Recognition of an NLI interacting factor-like phosphatase by a nanobody

A site made of helices and exposed loop poses a mixed chemical problem. Its hydrocarbon surfaces invite burial, while its charged groups and free backbone need polar partners to replace the water they lose. Here the site belongs to an NLI interacting factor-like phosphatase from Planctomycetia, and the binder is a 126-residue nanobody.

Target sequence: MVYLRPYLAEFLEQTSQLFKLALWSSSSPDYVEAIVSQIIPASVSLEFAWSRDRCITRFDPEWQSYYYVKDLRKVKRYGYDLNRTLIVDDTPRKVERNYGNAIYVTPWYGDDRQDNELRRLAAYLPKFCEAPNLRRIEKRNWKNREY

Starting nanobody: QVQLVESGGGLVQAGGSLRLSCAASGRYARFYDMGWFRQAPGKEREIVGAINSDGDYTYYADSVRGRVTISRDYAQNTVYLQMNSLKPEDTAVYYCAALFGGPRNRLPQLGAYTYWGQGTQVTVSS

This is the structural model for those sequences.
């Protein structure tokens, strides 16, 4: 059973009017396929949908485990301008190579049905539409900013 | 999800050519990696070739290398297998197959192909 973060459909529909959207997850291909086919609203068009196969693998010596990193050079090579690209993720190490492009959301594990973070994010994101180089805009603490 | 329908099979003389088509349907059919497989009577199904979702990586089995070309038409969501210099040994049922999220620059594991067409018969006479 997959539980959806509150306001996901609204978020995707609103942001698709202002941005070209894509999906990139460190999850398995079958999970991403399910998201694409069953959860993305019909009104939303995705540029691409990538799974863990497009991530790079890093080793964490403290936990003796591997983790996946989304390296935006792969997006640049796919034809996109990183000066005008944002990546939204809940885990900073997954985007550690591109911190200037990243906006971080609080992880959601299906436990808080009153979560409104995606609604707040949808209100914040439009400030980037006019920016020629959004990597120079401070994005830390975005939830404490007027939007 | 993707649904696959093959066409273009038939009877051809040795040395001839055929082009097989695989029409893919589904909202995001263009995101799938595609492969062509074949199965001759009494033999195990084998890969013929593959193309990734981006179209920038192709694979061909040694038995057909130099005689086949895989291409994609993204406007029609169709994958083609052009076969030239056909031999009687190419006689088989040819299947189109798809998977989501395969590796970009190498052949996926063959068991990862989860969607299959019904097959189209190719018969090469001597």

All structures and effects come from comparing computed models, and none is measured. Residues are numbered sequentially along each chain, not by antibody convention. Each candidate is made from, and compared with, the best design so far, called the parent.

1. Mutating phenylalanine 31 to tyrosine greatly reduces predicted binding. In the parent, this CDR1 ring lies against the target's loop residues Leu46, Glu47, Phe48 and Ala49. The candidate has no reliable docked position, so its contacts cannot be read. The added hydroxyl may lack room or a polar partner, and the parent stays.

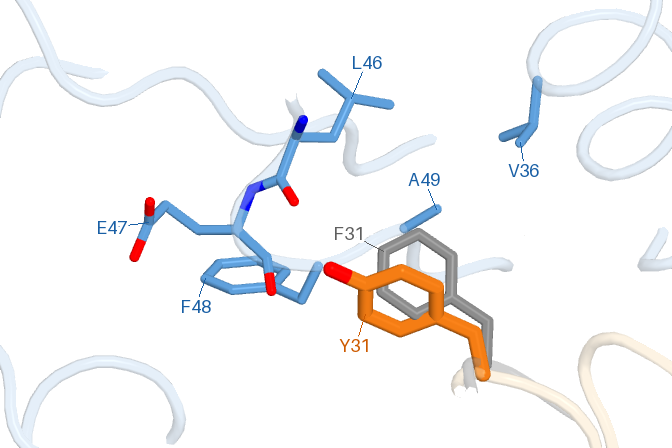
Phenylalanine 31 to tyrosine on the parent's pose, with the old side chain gray, the new one orange and target residues Val36 and Leu46 to Ala49 blue. Only one of the repeated predictions is pictured each time, with dashes for its possible hydrogen bonds; only those that persist from model to model count as bonds in the text.

2. With aspartate 54 changed to phenylalanine, predicted binding is reduced. The CDR2 aspartate forms a salt bridge with the target's Arg54, and both hydrogen-bonds to and rests against its Tyr78. A phenyl ring can make neither polar bond, which probably explains why the candidate cannot be placed with confidence. Aspartate is retained.

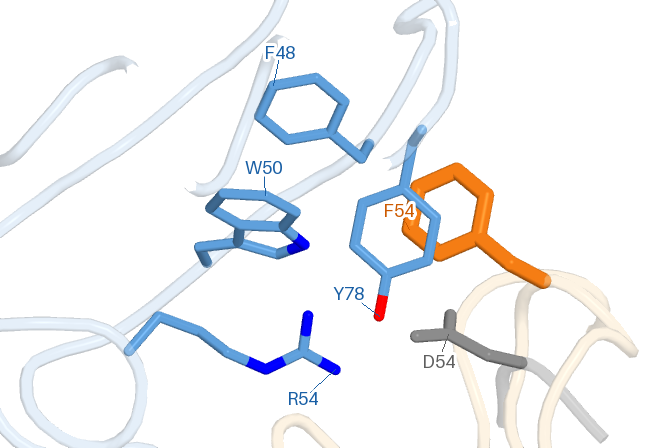
Aspartate 54 to phenylalanine, beside target Phe48, Trp50, Arg54 and Tyr78.

3. Changing tyrosine 32 to asparagine brings a large reduction in predicted binding. This CDR1 tyrosine lies against the helical Glu33 of the target and hydrogen-bonds to it. Asparagine is also a donor, but probably has too little reach and surface to substitute. Its complex is uncertain, and the mutation is dropped.

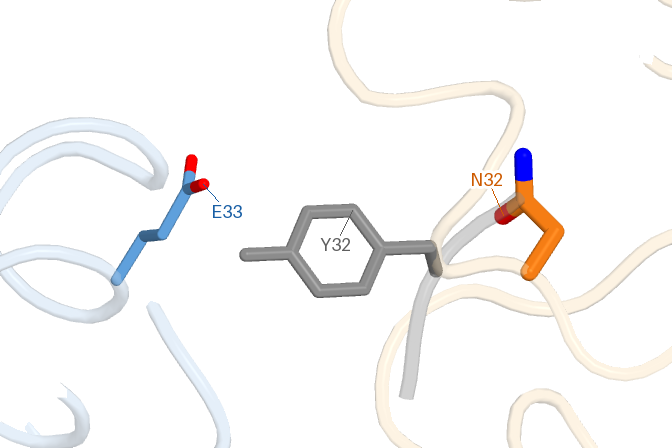
Tyrosine 32 to asparagine, with target Glu33.

4. Predicted binding is reduced when arginine 27 becomes aspartate. From CDR1, the arginine hydrogen-bonds to the backbone of the target's Ile40, Pro41 and Val44 and touches Ala42. Guanidinium offers several donors to backbone carbonyls, whereas a short carboxylate offers none and would tend to repel them. No dependable pose emerges, and arginine stays.

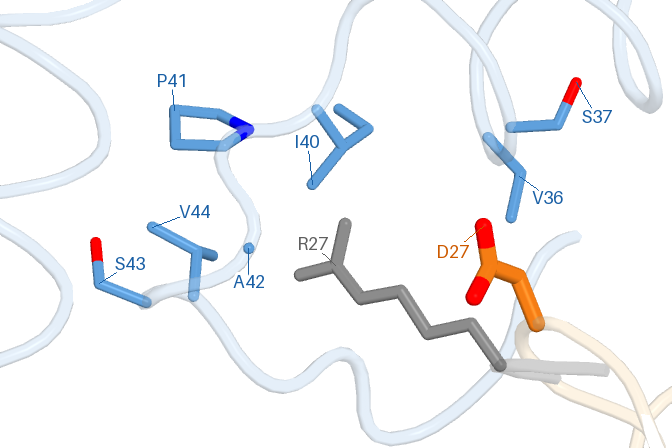
Arginine 27 to aspartate, near target Val36, Ser37 and Ile40 to Val44.

5. Tyrosine 32 to phenylalanine, together with tyrosine 115 to phenylalanine, sharply reduces predicted binding. The parent's two tyrosines, from CDR1 and CDR3, both contact and hydrogen-bond to the target's Glu33. The candidate keeps the rings without their hydroxyls, and its placement becomes doubtful. The carboxylate seems to need donors, though the two losses cannot be weighed separately. Both tyrosines remain.

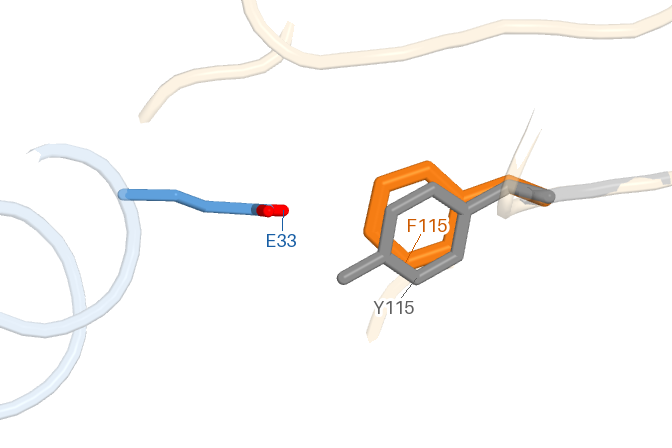
Tyrosine 115 to phenylalanine on the parent's pose, with target Glu33.

6. For phenylalanine 31 to tryptophan with aspartate 54 to methionine, predicted binding is much reduced. The larger indole may crowd the target's loop from Leu46 to Ala49, and neutral methionine cannot form the salt bridge to its Arg54. Without a trustworthy pose, either or both could be responsible, and neither is kept.

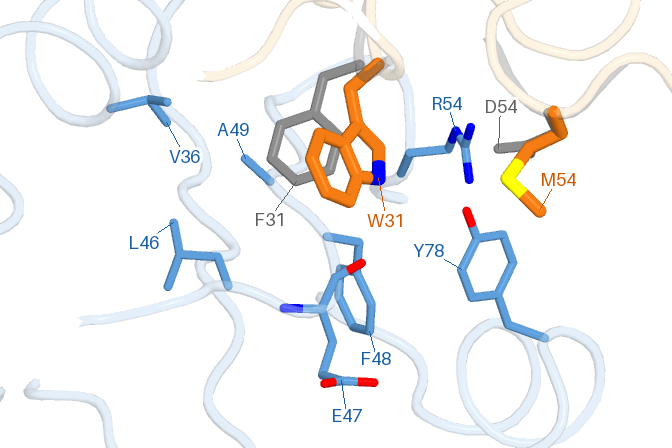
Phenylalanine 31 to tryptophan and aspartate 54 to methionine on the parent's pose, with target Leu46 to Ala49, Arg54 and Tyr78.

7. Combining serine 53 to arginine with phenylalanine 100 to isoleucine strongly reduces predicted binding. The CDR2 serine only grazes the target's Arg54, so an arginine here could bring like charges together. In CDR3, isoleucine replaces a flat ring that covers the target's Val32 and Glu33 with a smaller, branched group. The pose is unresolved, leaving both explanations open, and the parent stands.

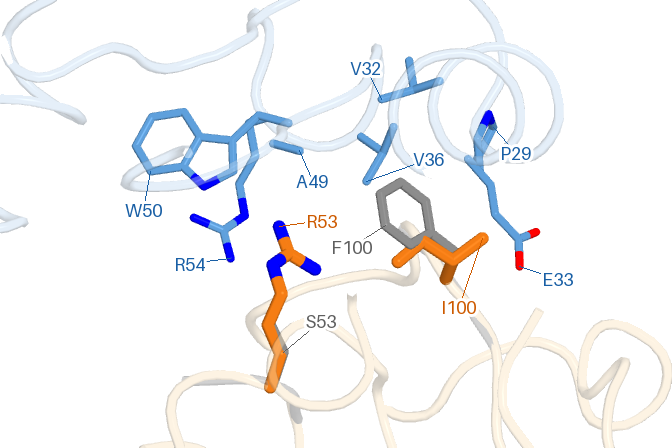
Serine 53 to arginine and phenylalanine 100 to isoleucine on the parent's pose, near target Val32, Glu33 and Arg54.

8. Phenylalanine 31 to tryptophan, now paired with aspartate 54 to threonine, reduces predicted binding by a wide margin. Threonine can hydrogen-bond, but lacks the charge that pairs with the target's Arg54. Since the indole is again present by the target's loop and the docking is again uncertain, threonine's own effect is unknown. The pair is discarded.

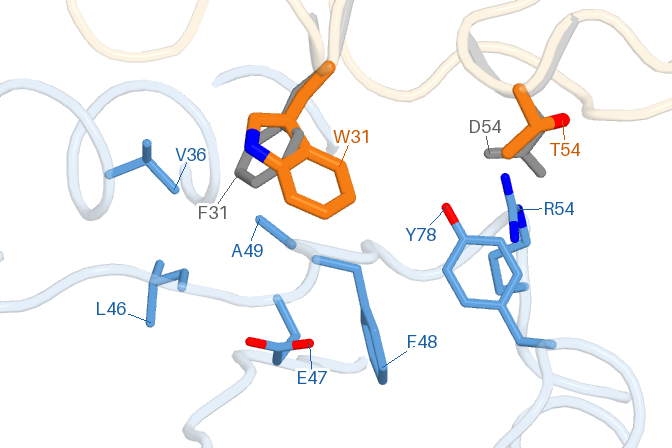
Phenylalanine 31 to tryptophan and aspartate 54 to threonine on the parent's pose, with target Leu46 to Ala49, Arg54 and Tyr78.

9. With tyrosine 28 to phenylalanine and asparagine 105 to arginine, predicted binding is improved. In CDR1, the new ring gives up tyrosine's hydrogen bonds to the backbone of the target's Val44 and Leu46, but still covers Val36 and Leu46 and adds Ile40. Position 105 in CDR3 has no lasting target contact before or after. Elsewhere, the binder's Arg27 and Phe100 gain packing on the target's Ile40 and Val36, respectively. The binder's Gly102 backbone hydrogen-bonds to the target's Arg54, while binder Arg104 loses its like-charge contact with that residue. Better nonpolar packing and less repulsion are plausible causes, but neither mutation can be credited alone. This candidate becomes the parent.

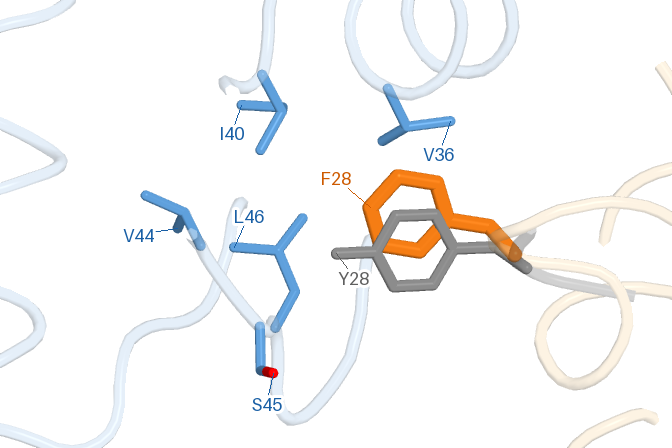
Tyrosine 28 to phenylalanine, among target Val36, Ile40 and Val44 to Leu46.

10. A large reduction in predicted binding follows phenylalanine 31 to tyrosine with aspartate 56 to proline. The CDR2 aspartate hardly reaches the target's Tyr78, though proline could constrain the binder's loop. No convincing pose is found. Tyrosine at 31, by the target's Leu46 to Ala49, had a similar effect alone in candidate 1 and may suffice as an explanation. Neither mutation is adopted.

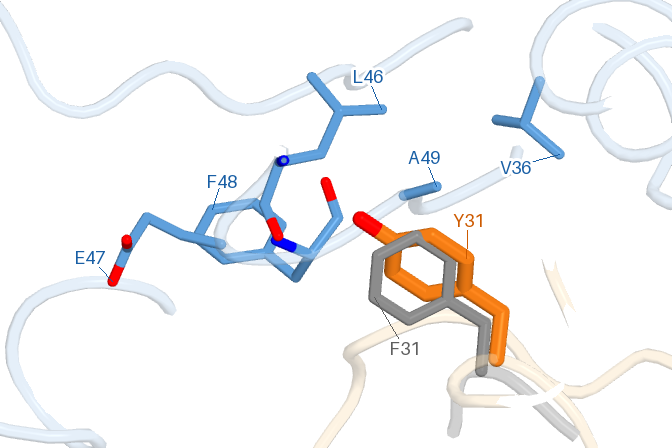
Phenylalanine 31 to tyrosine on the parent's pose, with target Val36 and Leu46 to Ala49.

11. Mutating proline 108 to alanine improves predicted binding. Neither residue makes a persistent target contact from this CDR3 position. The binder's Arg106 now rests on the target's Pro29, while the binder's Phe28 loses target Ile40, and the backbones of its Gln1 and Gly102 lose hydrogen bonds to target Glu33 and Arg54, respectively. These contacts do not readily explain the gain, although removing proline may let CDR3 settle differently. Alanine joins the parent.

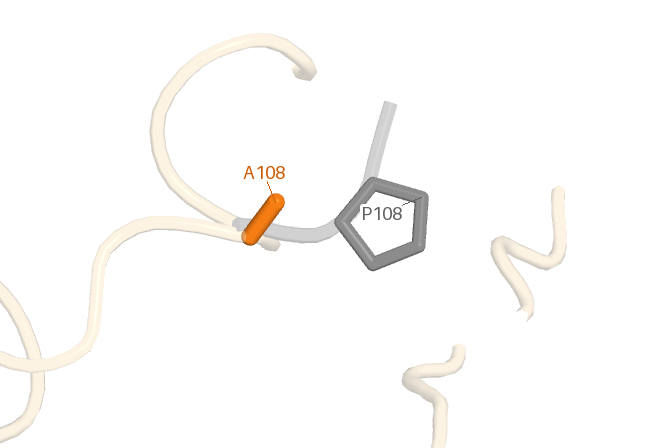
Proline 108 to alanine, with no target residue near enough to be drawn.

12. Predicted binding is greatly reduced by phenylalanine 28 to isoleucine with arginine 106 to isoleucine. Position 28 keeps the target's Val36 but trades Leu46 for Ser37, and position 106 leaves Pro29. The binder's Arg27 shifts its hydrogen bonds from the target's Pro41 and Val44 backbone to that of Val36 and Ser37. Binder Phe31 loses target Glu47, while binder Gln1 regains Glu33. CDR1 appears to slip from the loop toward the helix, though the two mutations are not separated. The parent is retained.

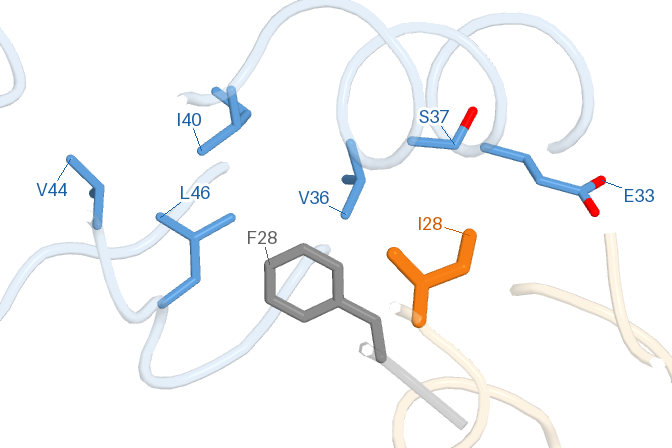
Phenylalanine 28 to isoleucine, with target Val36, Ser37, Ile40, Val44 and Leu46.

13. Phenylalanine 28 to threonine, made alone, leaves predicted binding much reduced. The small, polar side chain probably cannot span the target's Val36 and Leu46 as the ring does, and the model finds no secure placement. Phenylalanine stays.

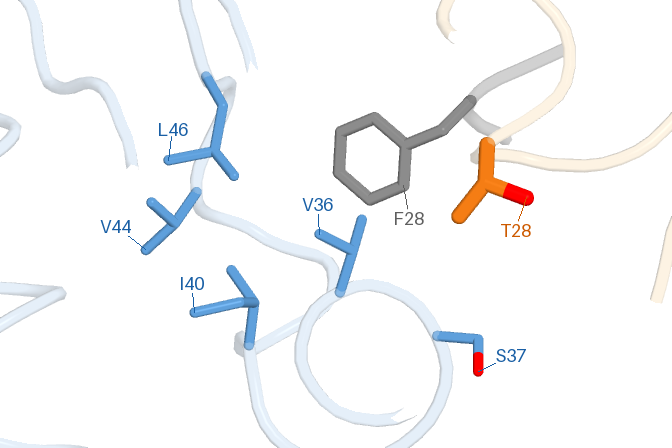
Phenylalanine 28 to threonine, with target Val36, Ser37, Ile40, Val44 and Leu46.

14. When phenylalanine 28 becomes glutamine, predicted binding is sharply reduced. Glutamine still touches the target's Val36 and Leu46, though the binder's Arg106 loses target Pro29. Reaching the same neighbors is apparently not enough, perhaps because a flexible amide is a poor substitute for a ring against hydrocarbon. The mutation is set aside.

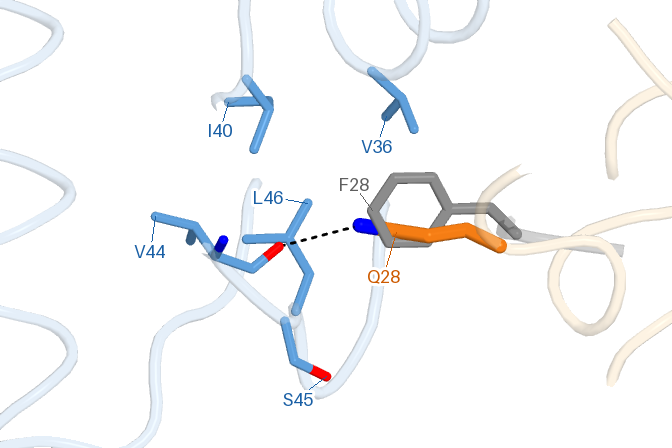
Phenylalanine 28 to glutamine, among target Val36, Ile40 and Val44 to Leu46.

15. Phenylalanine 28 to tryptophan with proline 103 to glutamate reduces predicted binding. The indole keeps the target's Val36 and Leu46, adds Ile40 and Ser45, and hydrogen-bonds to the Val36 backbone. In CDR3, glutamate retains proline's packing on target Asp53 and adds a hydrogen bond to it through its own backbone. Binder Gln1 gains a bond to target Ser37, while binder Arg106 leaves Pro29. The extra contacts do not account for the outcome; indole bulk or neighboring carboxylates might. Neither mutation is carried forward.

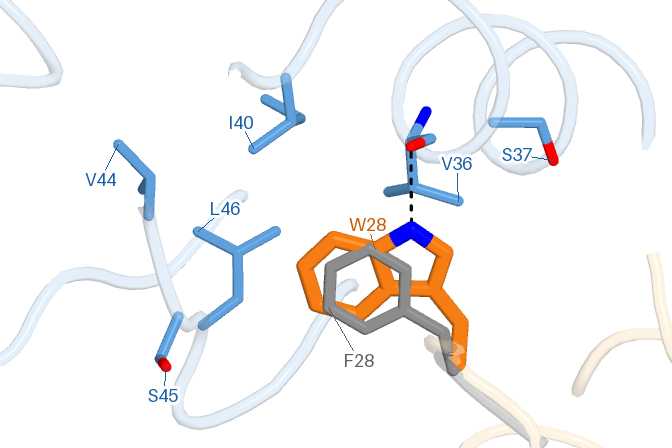
Phenylalanine 28 to tryptophan, with target Val36, Ser37, Ile40 and Val44 to Leu46.

16. With arginine 30 to lysine and phenylalanine 100 to tyrosine, predicted binding is strongly reduced. The CDR1 arginine hydrogen-bonds to the target's Leu46 backbone, which the shorter lysine may miss. Tyrosine brings a hydroxyl to a ring that lies on the target's Pro29, Val32 and Glu33. The complex is too uncertain to distinguish these effects, and the parent stays.

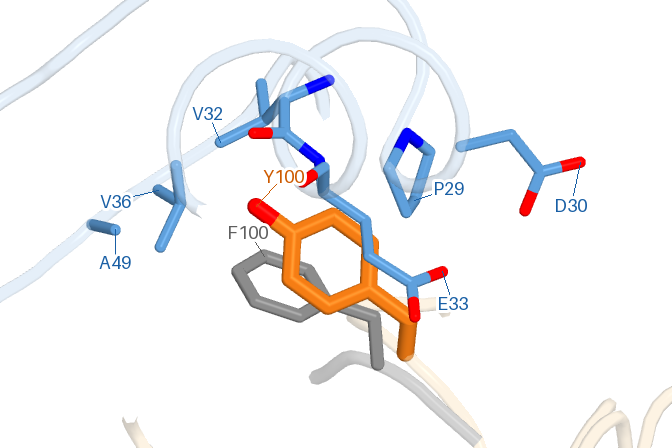
Phenylalanine 100 to tyrosine on the parent's pose, near target Pro29, Val32, Glu33 and Val36.

The best design is candidate 11, carrying tyrosine 28 to phenylalanine, asparagine 105 to arginine and proline 108 to alanine. Its predicted binding is greatly improved over the start, and its modelled interface is moderately confident.

Final nanobody: QVQLVESGGGLVQAGGSLRLSCAASGRFARFYDMGWFRQAPGKEREIVGAINSDGDYTYYADSVRGRVTISRDYAQNTVYLQMNSLKPEDTAVYYCAALFGGPRRRLAQLGAYTYWGQGTQVTVSS

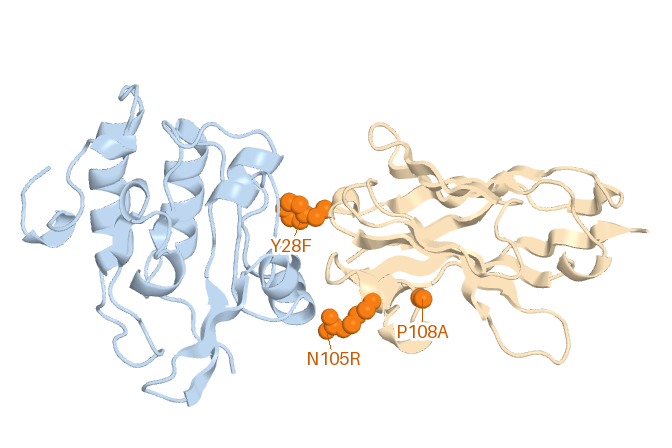
The whole final complex, with the target pale blue, the binder pale orange and the side chains that differ from the start as orange spheres.

For this target, the predictions favor plain phenyl rings surrounded by well-placed polar groups. The binder's Phe28 spans target Val36 and Leu46, Phe31 lies along Leu46 to Ala49, and Phe100 covers Pro29, Val32 and Glu33. The target's exposed loop backbone takes hydrogen bonds from binder Arg27 and Arg30, its Glu33 from binder Tyr32 and Tyr115, and its Arg54 and Tyr78 pair with binder Asp54. Binder Pro103 and Arg106 add packing on target Asp53 and Pro29. Away from direct contact, alanine is favored over proline at binder position 108, while arginine at 105 is supported only in combination with Phe28.

Within the binder, the predictions argue against small or flexible polar residues at 28, a hydroxyl at 31, a short side chain at 32, an acid at 27, a hydrophobic ring at 54 and removal of both hydroxyls facing the target's Glu33. Tryptophan at 28 or 31 and substitutions at 30 or 100 also look unfavorable, although each is tested only alongside another mutation.